User: The target is an anti-sigma factor antagonist from Streptosporangiaceae, and the binder is a nanobody, numbered sequentially along its chain.

Target sequence: MVPPDDTAFEVVLGEPGECTVVHIHGAFDWVTSPPLKANVERLWDSLRGGCLVLDLGPMSFCDSTGVGTLIELLNGCRERGVRLVLAAPPAYLRGMLTTTGLIELFEVTETVEQALQGSAGGEAGAGHPSPSR

Starting nanobody: QVQLVETGGGLVQAGGSLRLSCAASGNLFNIYLMGWFRQAPGKQRELVAAIFRDGSTKYADSVKGRFTISRDNTKGSVYLQMNSLKPEDTAVYYCAALDFSSGGGLNQYWGRGTQVTVSS

This is the structural model for those sequences.
Amino acid sequence: MVPPDDTAFEVVLGEPGECTVVHIHGAFDWVTSPPLKANVERLWDSLRGGCLVLDLGPMSFCDSTGVGTLIELLNGCRERGVRLVLAAPPAYLRGMLTTTGLIELFEVTETVEQALQGSAGGEAGAGHPSPSR
Amino acid sequence: QVQLVETGGGLVQAGGSLRLSCAASGNLFNIYLMGWFRQAPGKQRELVAAIFRDGSTKYADSVKGRFTISRDNTKGSVYLQMNSLKPEDTAVYYCAALDFSSGGGLNQYWGRGTQVTVSS
């Protein structure tokens, strides 16, 4: 029902200190990258201390502009102490990043749910008080 | 056009040290990342160390505590100090720079690589 040329992204804000999820629908290219960057840049205050999850599952296409945007967002997140997660990258993008070694720059999960659970549960066994032992 | 040239590779005994250097020709002031990657025969290229625009760093787990990446912005150079070398560090080491050009796209610059061989 939704027209294919309605490519867009959808931002789902979390509470302060929680993840914000950006769902990328359709193409991630020179047309869609600038407005996505602009929206994230306006969100930096609300992202502080939390995480940004990019849901790449609905993405149908990613070119060099899209990859460049991922690197820009990675730098922005690192500068501000925001955790960046790439969720559900399609096999083409995952393969390209793996072949160049660039995938190791990113935290990658298979699903958005894993990204959100990792945020909540990833610290339980390492840094939280555990009275056992 | 930007070119990256690695130097400092060679043969070294296990436990030894090497310092890799990467000189960039051209203007790289919009750099989002500079780093070192390596590839051993029959293996995929892997990150060794990266230094981001804000000066923060990332290291592969296998090299933490042994390798140090640094950058000299006045010379446009990046360095990798490799201490306590092990035979498994044997690989071709590539310098990389990721730069967002004035043309709006991501430019990936890769050097030709320098061989590091660690003998026991």
């Amino acid at each position: 029902m939704v027209p294919p040329d309605d490519t867009a992204f959808e931002v789902v804000l979390g509470e302060p200190g929680e993840c914000t999820v950006v769902h990328i629908h359709g193409a991630f290219d020179w047309v869609t990258s600038p407005p996505l960057k602009a929206n994230v840049e306006r969100l930096w205050d609300s992202l502080r201390g939390g995480c940004l999850v990019l849901d790449l599952g609905p993405m149908s296409f990613c070119d060099s502009t899209g990859v460049g945007t991922l690197i820009e967002l990675l730098n922005g997140c690192r500068e501000r102490g925001v955790r960046l997660v790439l969720a559900a990258p399609p096999a083409y993008l995952r393969g390209m990043l793996t072949t160049t070694g660039l995938i190791e720059l990113f935290e990658v999960t298979e699903t958005v749910e894993q990204a959100l659970q990792g945020s909540a549960g990833g610290e339980a066994g390492a840094g939280h008080p555990s009275p056992s032992r | 056009q930007v070119q990256l040239v690695e130097t400092g590779g060679g043969l070294v005994q296990a436990g030894g040290s090497l310092r890799l250097s990467c000189a960039a020709s051209g203007n790289l002031f919009n750099i989002y990342l500079m780093g070192w990657f390596r590839q051993a025969p029959g293996k995929q290229r892997e990150l060794v160390a990266a230094i981001f625009r804000d000066g923060s760093t990332k290291y592969a787990d296998s090299v933490k505590g042994r390798f140090t990446i640094s950058r000299d912005n006045t010379k446009g150079s990046v360095y990798l100090q490799m201490n306590s070398l092990k035979p498994e560090d044997t690989a071709v080491y590539y310098c990389a720079a990721l730069d967002f050009s004035s043309g709006g796209g991501l430019n990936q610059y890769w050097g030709r690589g320098t061989q590091v061989t660690v003998s026991s």

All structures and effects discussed here come from computation, with nothing measured by experiment.

The first change is F52Y, in the binder's CDR2, where Phe52 rests against the target's Leu74 and Arg78. What happens?

Advisor: It is predicted to destabilize the complex severely, and no reliable binding pose emerges. Tyrosine adds only a hydroxyl, so the site may lack either room for that group or a partner to hydrogen-bond with it.

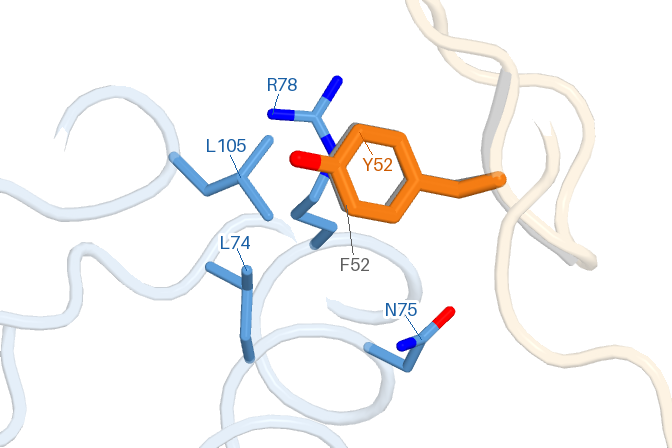
F52Y laid onto the earlier pose near target Leu74, Asn75, Arg78 and Leu105, with the old side chain gray, the new one orange and target residues blue. In every panel, a dashed line is a polar contact in that particular model; the text goes by what most predictions agree on, which may be fewer bonds.

User: How about Q108H in CDR3? Gln108 only grazes the target's Thr100 and Leu102.

Advisor: This variant ranks much worse than the incumbent, which is still the starting design, and its placement on the target is uncertain. Such light contacts do not explain so large an effect.

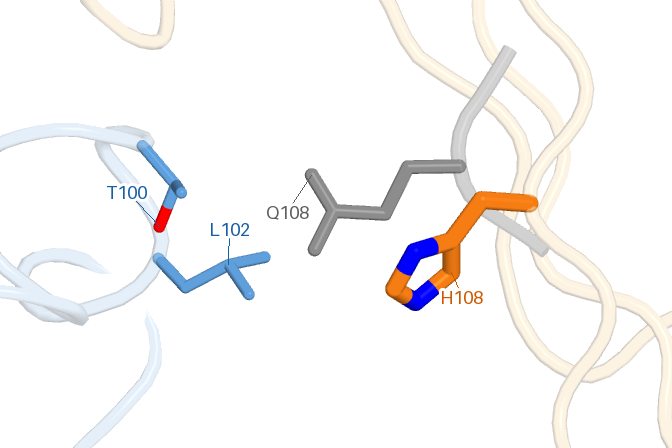
Q108H beside target Thr100 and Leu102.

User: What if F52L puts leucine in place of the ring that meets target Leu74 and Arg78?

Advisor: The predicted effect is strongly negative, with no dependable pose. Leucine is hydrophobic too, so that property alone seems insufficient. The reach and flat face of phenylalanine probably matter.

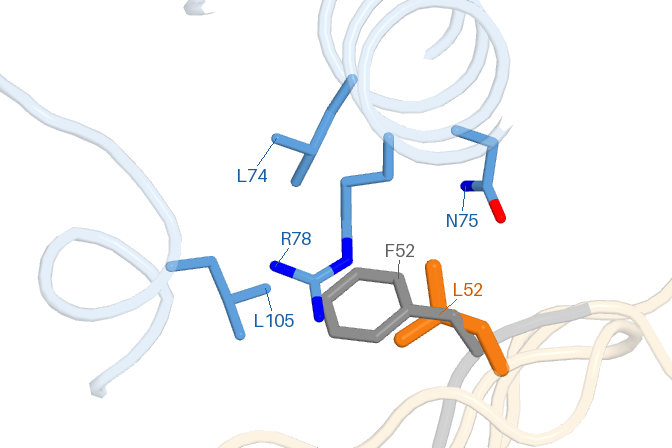
F52L laid onto the earlier pose, with target Leu74, Asn75, Arg78 and Leu105.

User: In CDR1, Phe29 has no consistent contact with the target. What does F29S do?

Advisor: It is predicted to impair binding, and the model cannot place the variant with confidence. No lost contact accounts for this. Phe29 may support the shape of its own loop in a way that a small polar residue cannot.

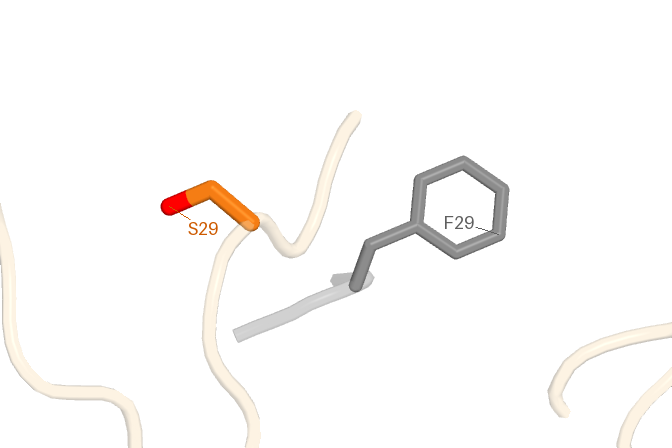
F29S, with no target residue near enough to be drawn.

User: Arg53 in CDR2 forms a salt bridge with target Glu79 and a hydrogen bond, involving backbone, with Asn75. How does R53S fare?

Advisor: It is expected to be a much weaker binder, and no clear pose is found. Serine has neither the positive charge nor the length to replace arginine opposite Glu79, which is the likely cost.

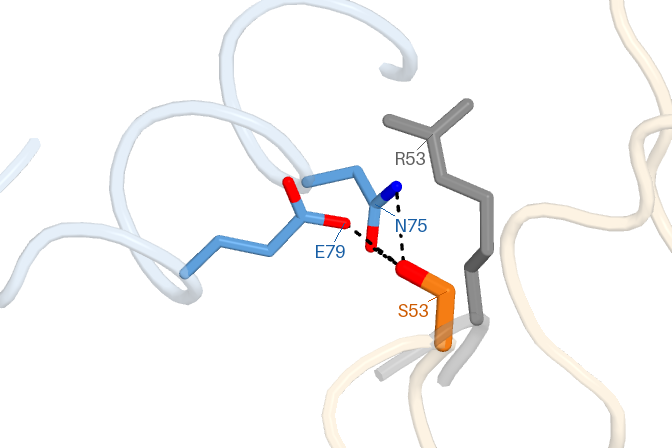
R53S with target Asn75 and Glu79.

User: And L98A? Leu98, in CDR3, lies against the target's Ile71 and Leu102.

Advisor: The variant ranks far below the incumbent and has no well-defined pose. Cutting the side chain back to a methyl group probably leaves a gap over these two hydrophobic residues.

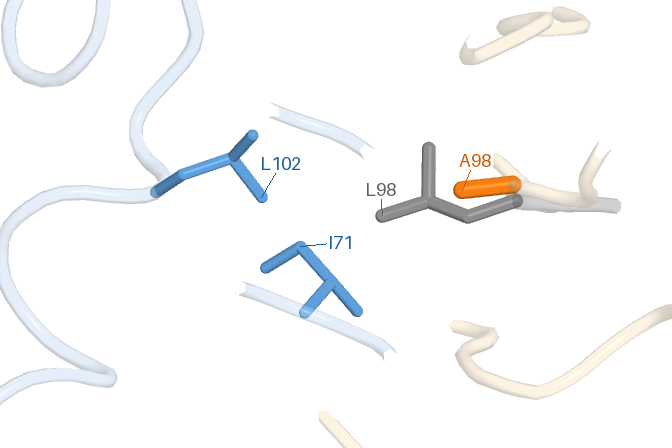
L98A with target Ile71 and Leu102.

User: F52T swaps the ring against target Leu74 and Arg78 for threonine. What is the prediction?

Advisor: A large destabilization of the complex, again without a trustworthy pose. Threonine is short and partly polar, so it presumably cannot cover Leu74 and the aliphatic stem of Arg78.

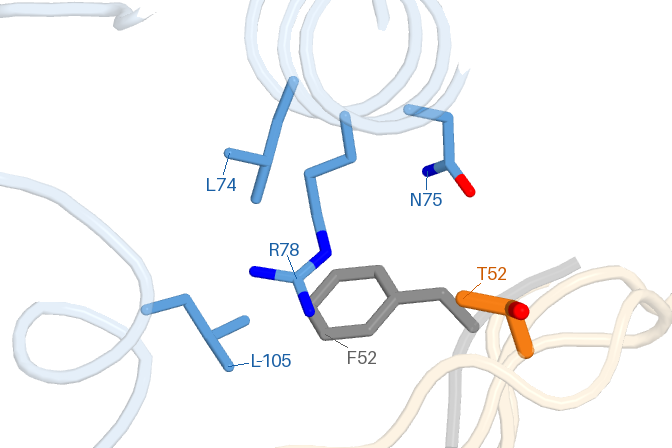
F52T laid onto the earlier pose, near target Leu74, Asn75, Arg78 and Leu105.

User: Tyr32 in CDR1 touches target Ile71, Glu72 and Asn75. It hydrogen-bonds to Glu72 and, through a backbone group, to Asn75. What about Y32R?

Advisor: It is predicted to impair binding greatly, and the pose becomes uncertain. Arginine might seem a natural partner for Glu72, but a nearby opposite charge is no guarantee. Its long, charged side chain may fit poorly next to Ile71 or repel the binder's own Arg53.

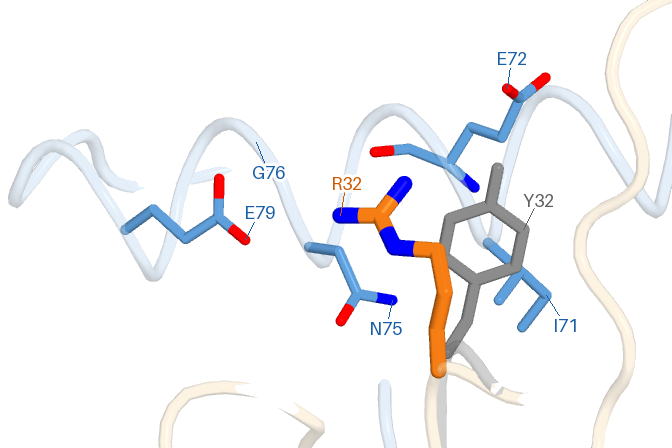
Y32R with target Ile71, Glu72, Asn75 and Glu79.

User: R53A replaces the arginine that bonds with target Asn75 and Glu79. How does that compare?

Advisor: It ranks much worse, with no settled pose. Alanine and serine both give up the salt bridge, which suggests that the long, positive side chain matters here.

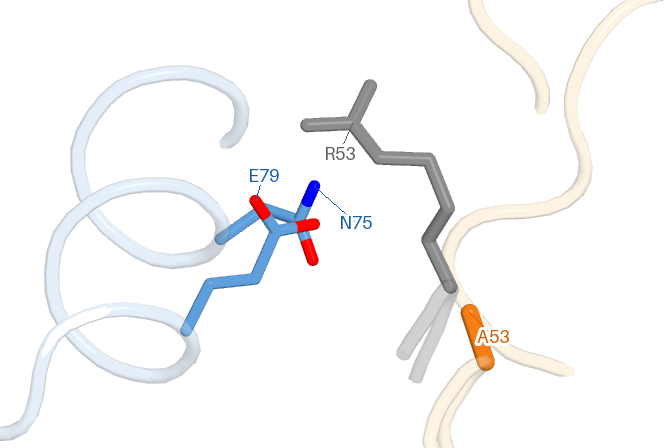
R53A beside target Asn75 and Glu79.

User: In CDR3, Phe100 sits against the target's Gly68 and Glu72. What follows from F100L?

Advisor: This change is predicted to stabilize the complex, and the variant becomes the incumbent. The binder's Leu100 touches the same residues, so the contacts alone do not explain the gain. Glycine leaves the surface of the target helix exposed, and leucine may settle onto it more comfortably than a rigid ring.

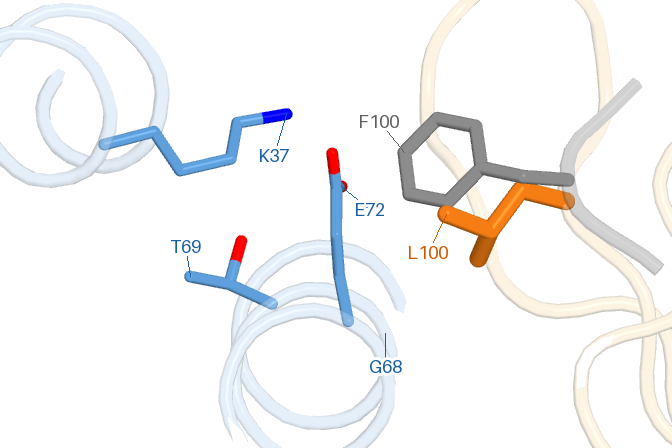
F100L with target Lys37, Gly68, Thr69 and Glu72.

User: With F100L in place, the binder's Leu98 contacts target Ile71. What does L98F do?

Advisor: The predicted effect is positive, so L98F is carried forward too. Phe98 now leans on target Leu102, while the binder's Leu33 picks up Ile71. There is a cost at target Asn75, which loses its backbone-mediated hydrogen bonds with Tyr32 and Arg53, along with its packing against Arg53. Given the alanine result, the likely lesson is that this hydrophobic patch rewards bulk, enough here to outweigh those losses.

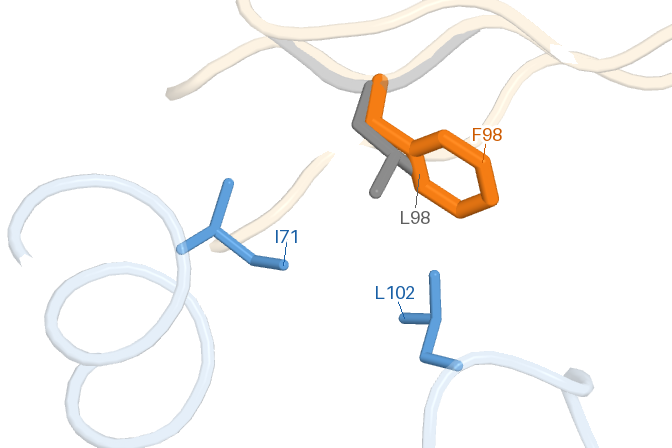
L98F with target Ile71 and Leu102.

User: In this incumbent, Tyr32 packs against target Ile71, Glu72 and Asn75. How does Y32Q come out?

Advisor: It is expected to be a stronger binder and takes over as the incumbent. Gln32 gives up Glu72 but keeps Ile71, and it hydrogen-bonds to Asn75 through both backbone and side-chain interactions. The binder's Arg53 also regains its packing against Asn75. A neutral amide can both donate and accept hydrogen bonds, which probably suits this asparagine better than arginine's charged group does, though arginine was tried in an earlier design.

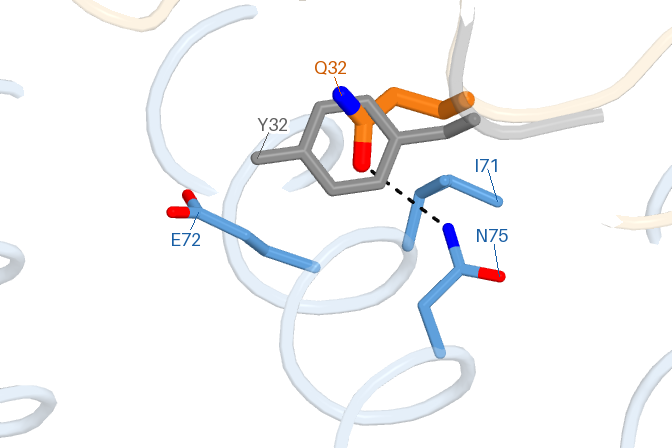
Y32Q with target Ile71, Glu72 and Asn75.

User: Gly104 in CDR3 just brushes the target's Ser64, Thr65 and Gly68. What about G104T?

Advisor: It ranks worse than the incumbent. Thr104 makes a hydrogen bond involving backbone with target Ser64, but an added bond need not be a net gain. The loop may depend on backbone angles that come easily to glycine and less so to a branched residue.

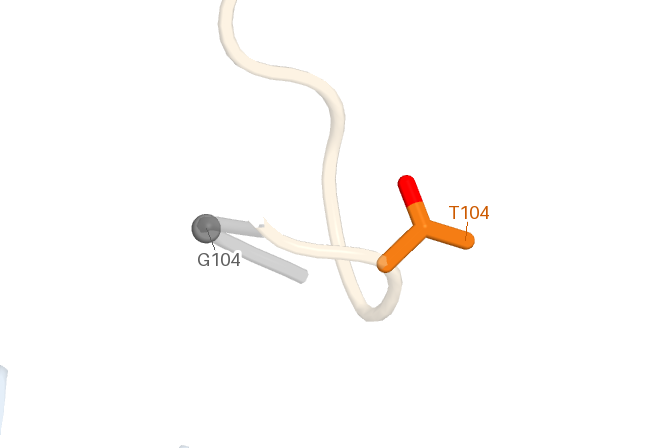
G104T, with the old binder laid onto the new pose and no target residue close enough to be drawn.

User: Leu106, also in CDR3, shares a backbone-to-backbone hydrogen bond with target Ser64 and rests on Gly68 and Ile71. Does L106I make a difference?

Advisor: Yes, it is predicted to destabilize the complex. Ile106 keeps all of those contacts and adds target Val67, so they offer no clear explanation. Branching closer to the backbone may strain the loop or make the fit less snug.

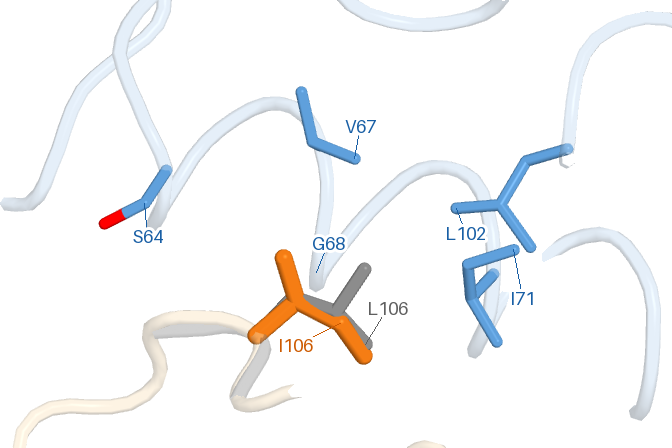
L106I with target Ser64, Val67, Gly68 and Ile71.

User: Ser56 in CDR2 hydrogen-bonds to target Arg78. What is expected of S56P?

Advisor: A much weaker binder is expected. Pro56 has no lasting contact with the target, and a new contact between the binder's Phe52 and target Asn75 does not compensate. Proline has no hydroxyl to offer Arg78, and its ring may also distort the CDR2 turn.

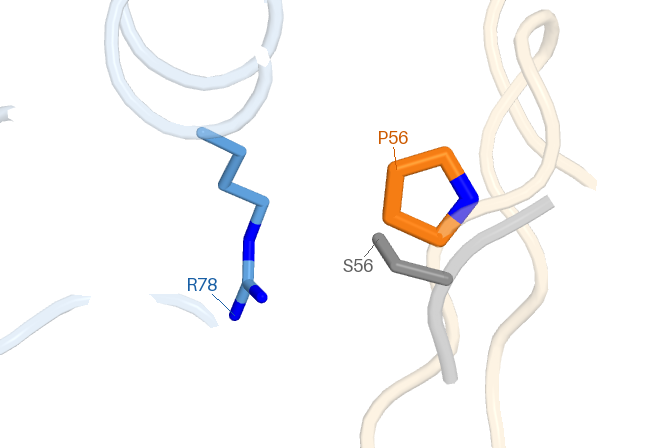
S56P beside target Arg78.

User: The incumbent's Phe52 contacts target Leu74, Arg78 and Leu105. How does F52M fare?

Advisor: The predicted effect is negative. Met52 holds on to Leu74 and Arg78 but loses Leu105, while the binder's Arg53 gains a backbone-mediated hydrogen bond with Asn75. A flexible chain apparently covers this patch less fully than the ring. The drop is milder than with tyrosine, leucine or threonine, but those were made in the starting design, so the comparison is loose.

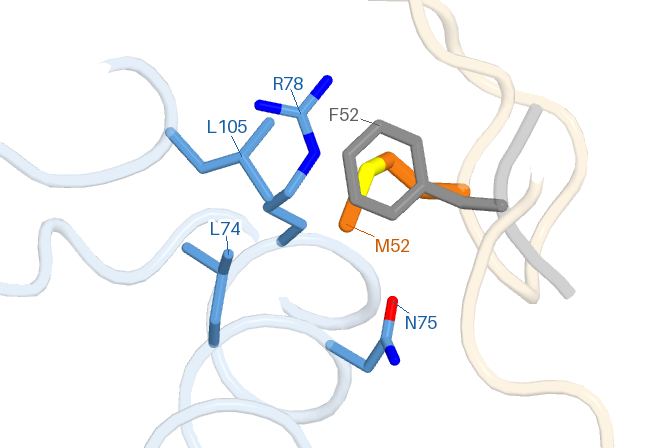
F52M with target Leu74, Asn75, Arg78 and Leu105.

User: Arg53 now packs against target Asn75 and keeps its salt bridge to Glu79. What does R53N do?

Advisor: It is predicted to impair binding. Asn53 makes only glancing contact with Asn75, the salt bridge is gone, and the binder's Asp54 no longer touches Glu79. Without arginine's charge, the acidic Asp54 and Glu79 may be poor neighbors.

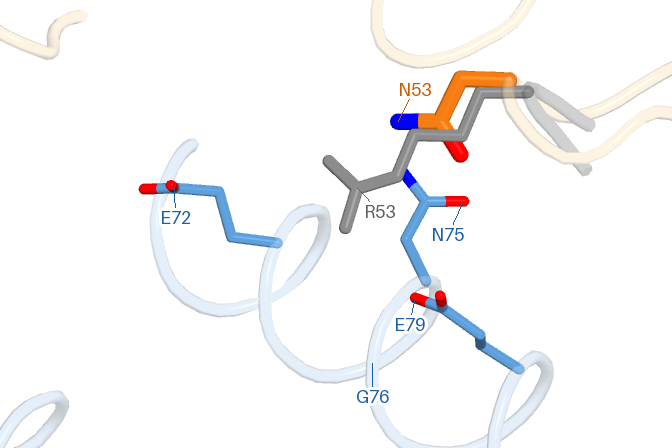
R53N with target Glu72, Asn75, Gly76 and Glu79.

User: And R53T, replacing that same arginine against target Asn75 and Glu79?

Advisor: This variant ranks worse, so the incumbent stays. Thr53 still packs against Asn75 but forms no salt bridge. Every replacement tried here is shorter and uncharged, which points to the pairing with Glu79 as arginine's main contribution.

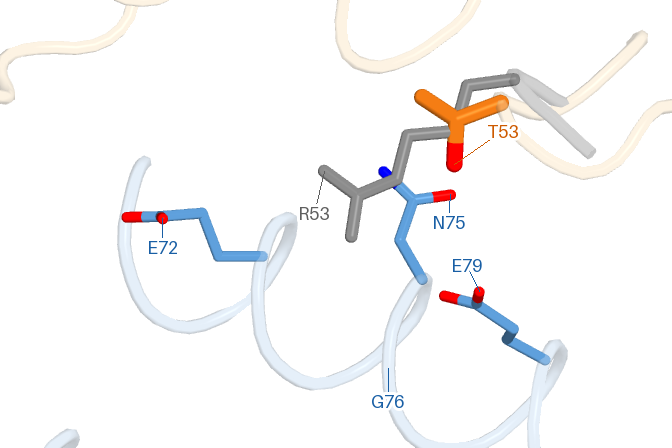
R53T near target Glu72, Asn75, Gly76 and Glu79.

User: Which design is best overall?

Advisor: The one carrying Y32Q, L98F and F100L. It ranks far better than the starting nanobody, and its interface is predicted with confidence.

Final sequence: QVQLVETGGGLVQAGGSLRLSCAASGNLFNIQLMGWFRQAPGKQRELVAAIFRDGSTKYADSVKGRFTISRDNTKGSVYLQMNSLKPEDTAVYYCAAFDLSSGGGLNQYWGRGTQVTVSS

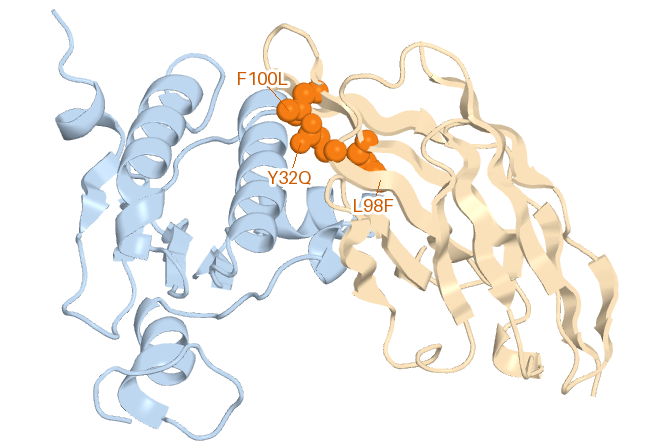
The whole final complex, with the target pale blue, the binder pale orange and the side chains that differ from the start as orange spheres.

User: What does this target want from a binder?

Advisor: The predictions favor close hydrophobic coverage of its helices, with well-matched polar partners alongside. On the binder, they favor phenylalanine at 52 for target Leu74, Arg78 and Leu105, a bulky hydrophobe such as phenylalanine at 98 for Leu102, and leucine at 100 and 106 around Gly68. The binder's Leu33, Phe37, Leu47 and Trp110 extend that coverage in the model, though they were not varied.

For the polar contacts, they favor a neutral amide at binder position 32 facing target Asn75, arginine at 53 to pair with Glu79, and serine at 56 to hydrogen-bond with Arg78.

They argue against reshaping Phe52, shrinking position 98, removing the charge at 53, or putting arginine at 32 or proline at 56. Side chains that branch next to the backbone are disfavored at 104 and 106. The binder's Phe29 and Gln108 also appear worth keeping, even though they touch the target little or not at all.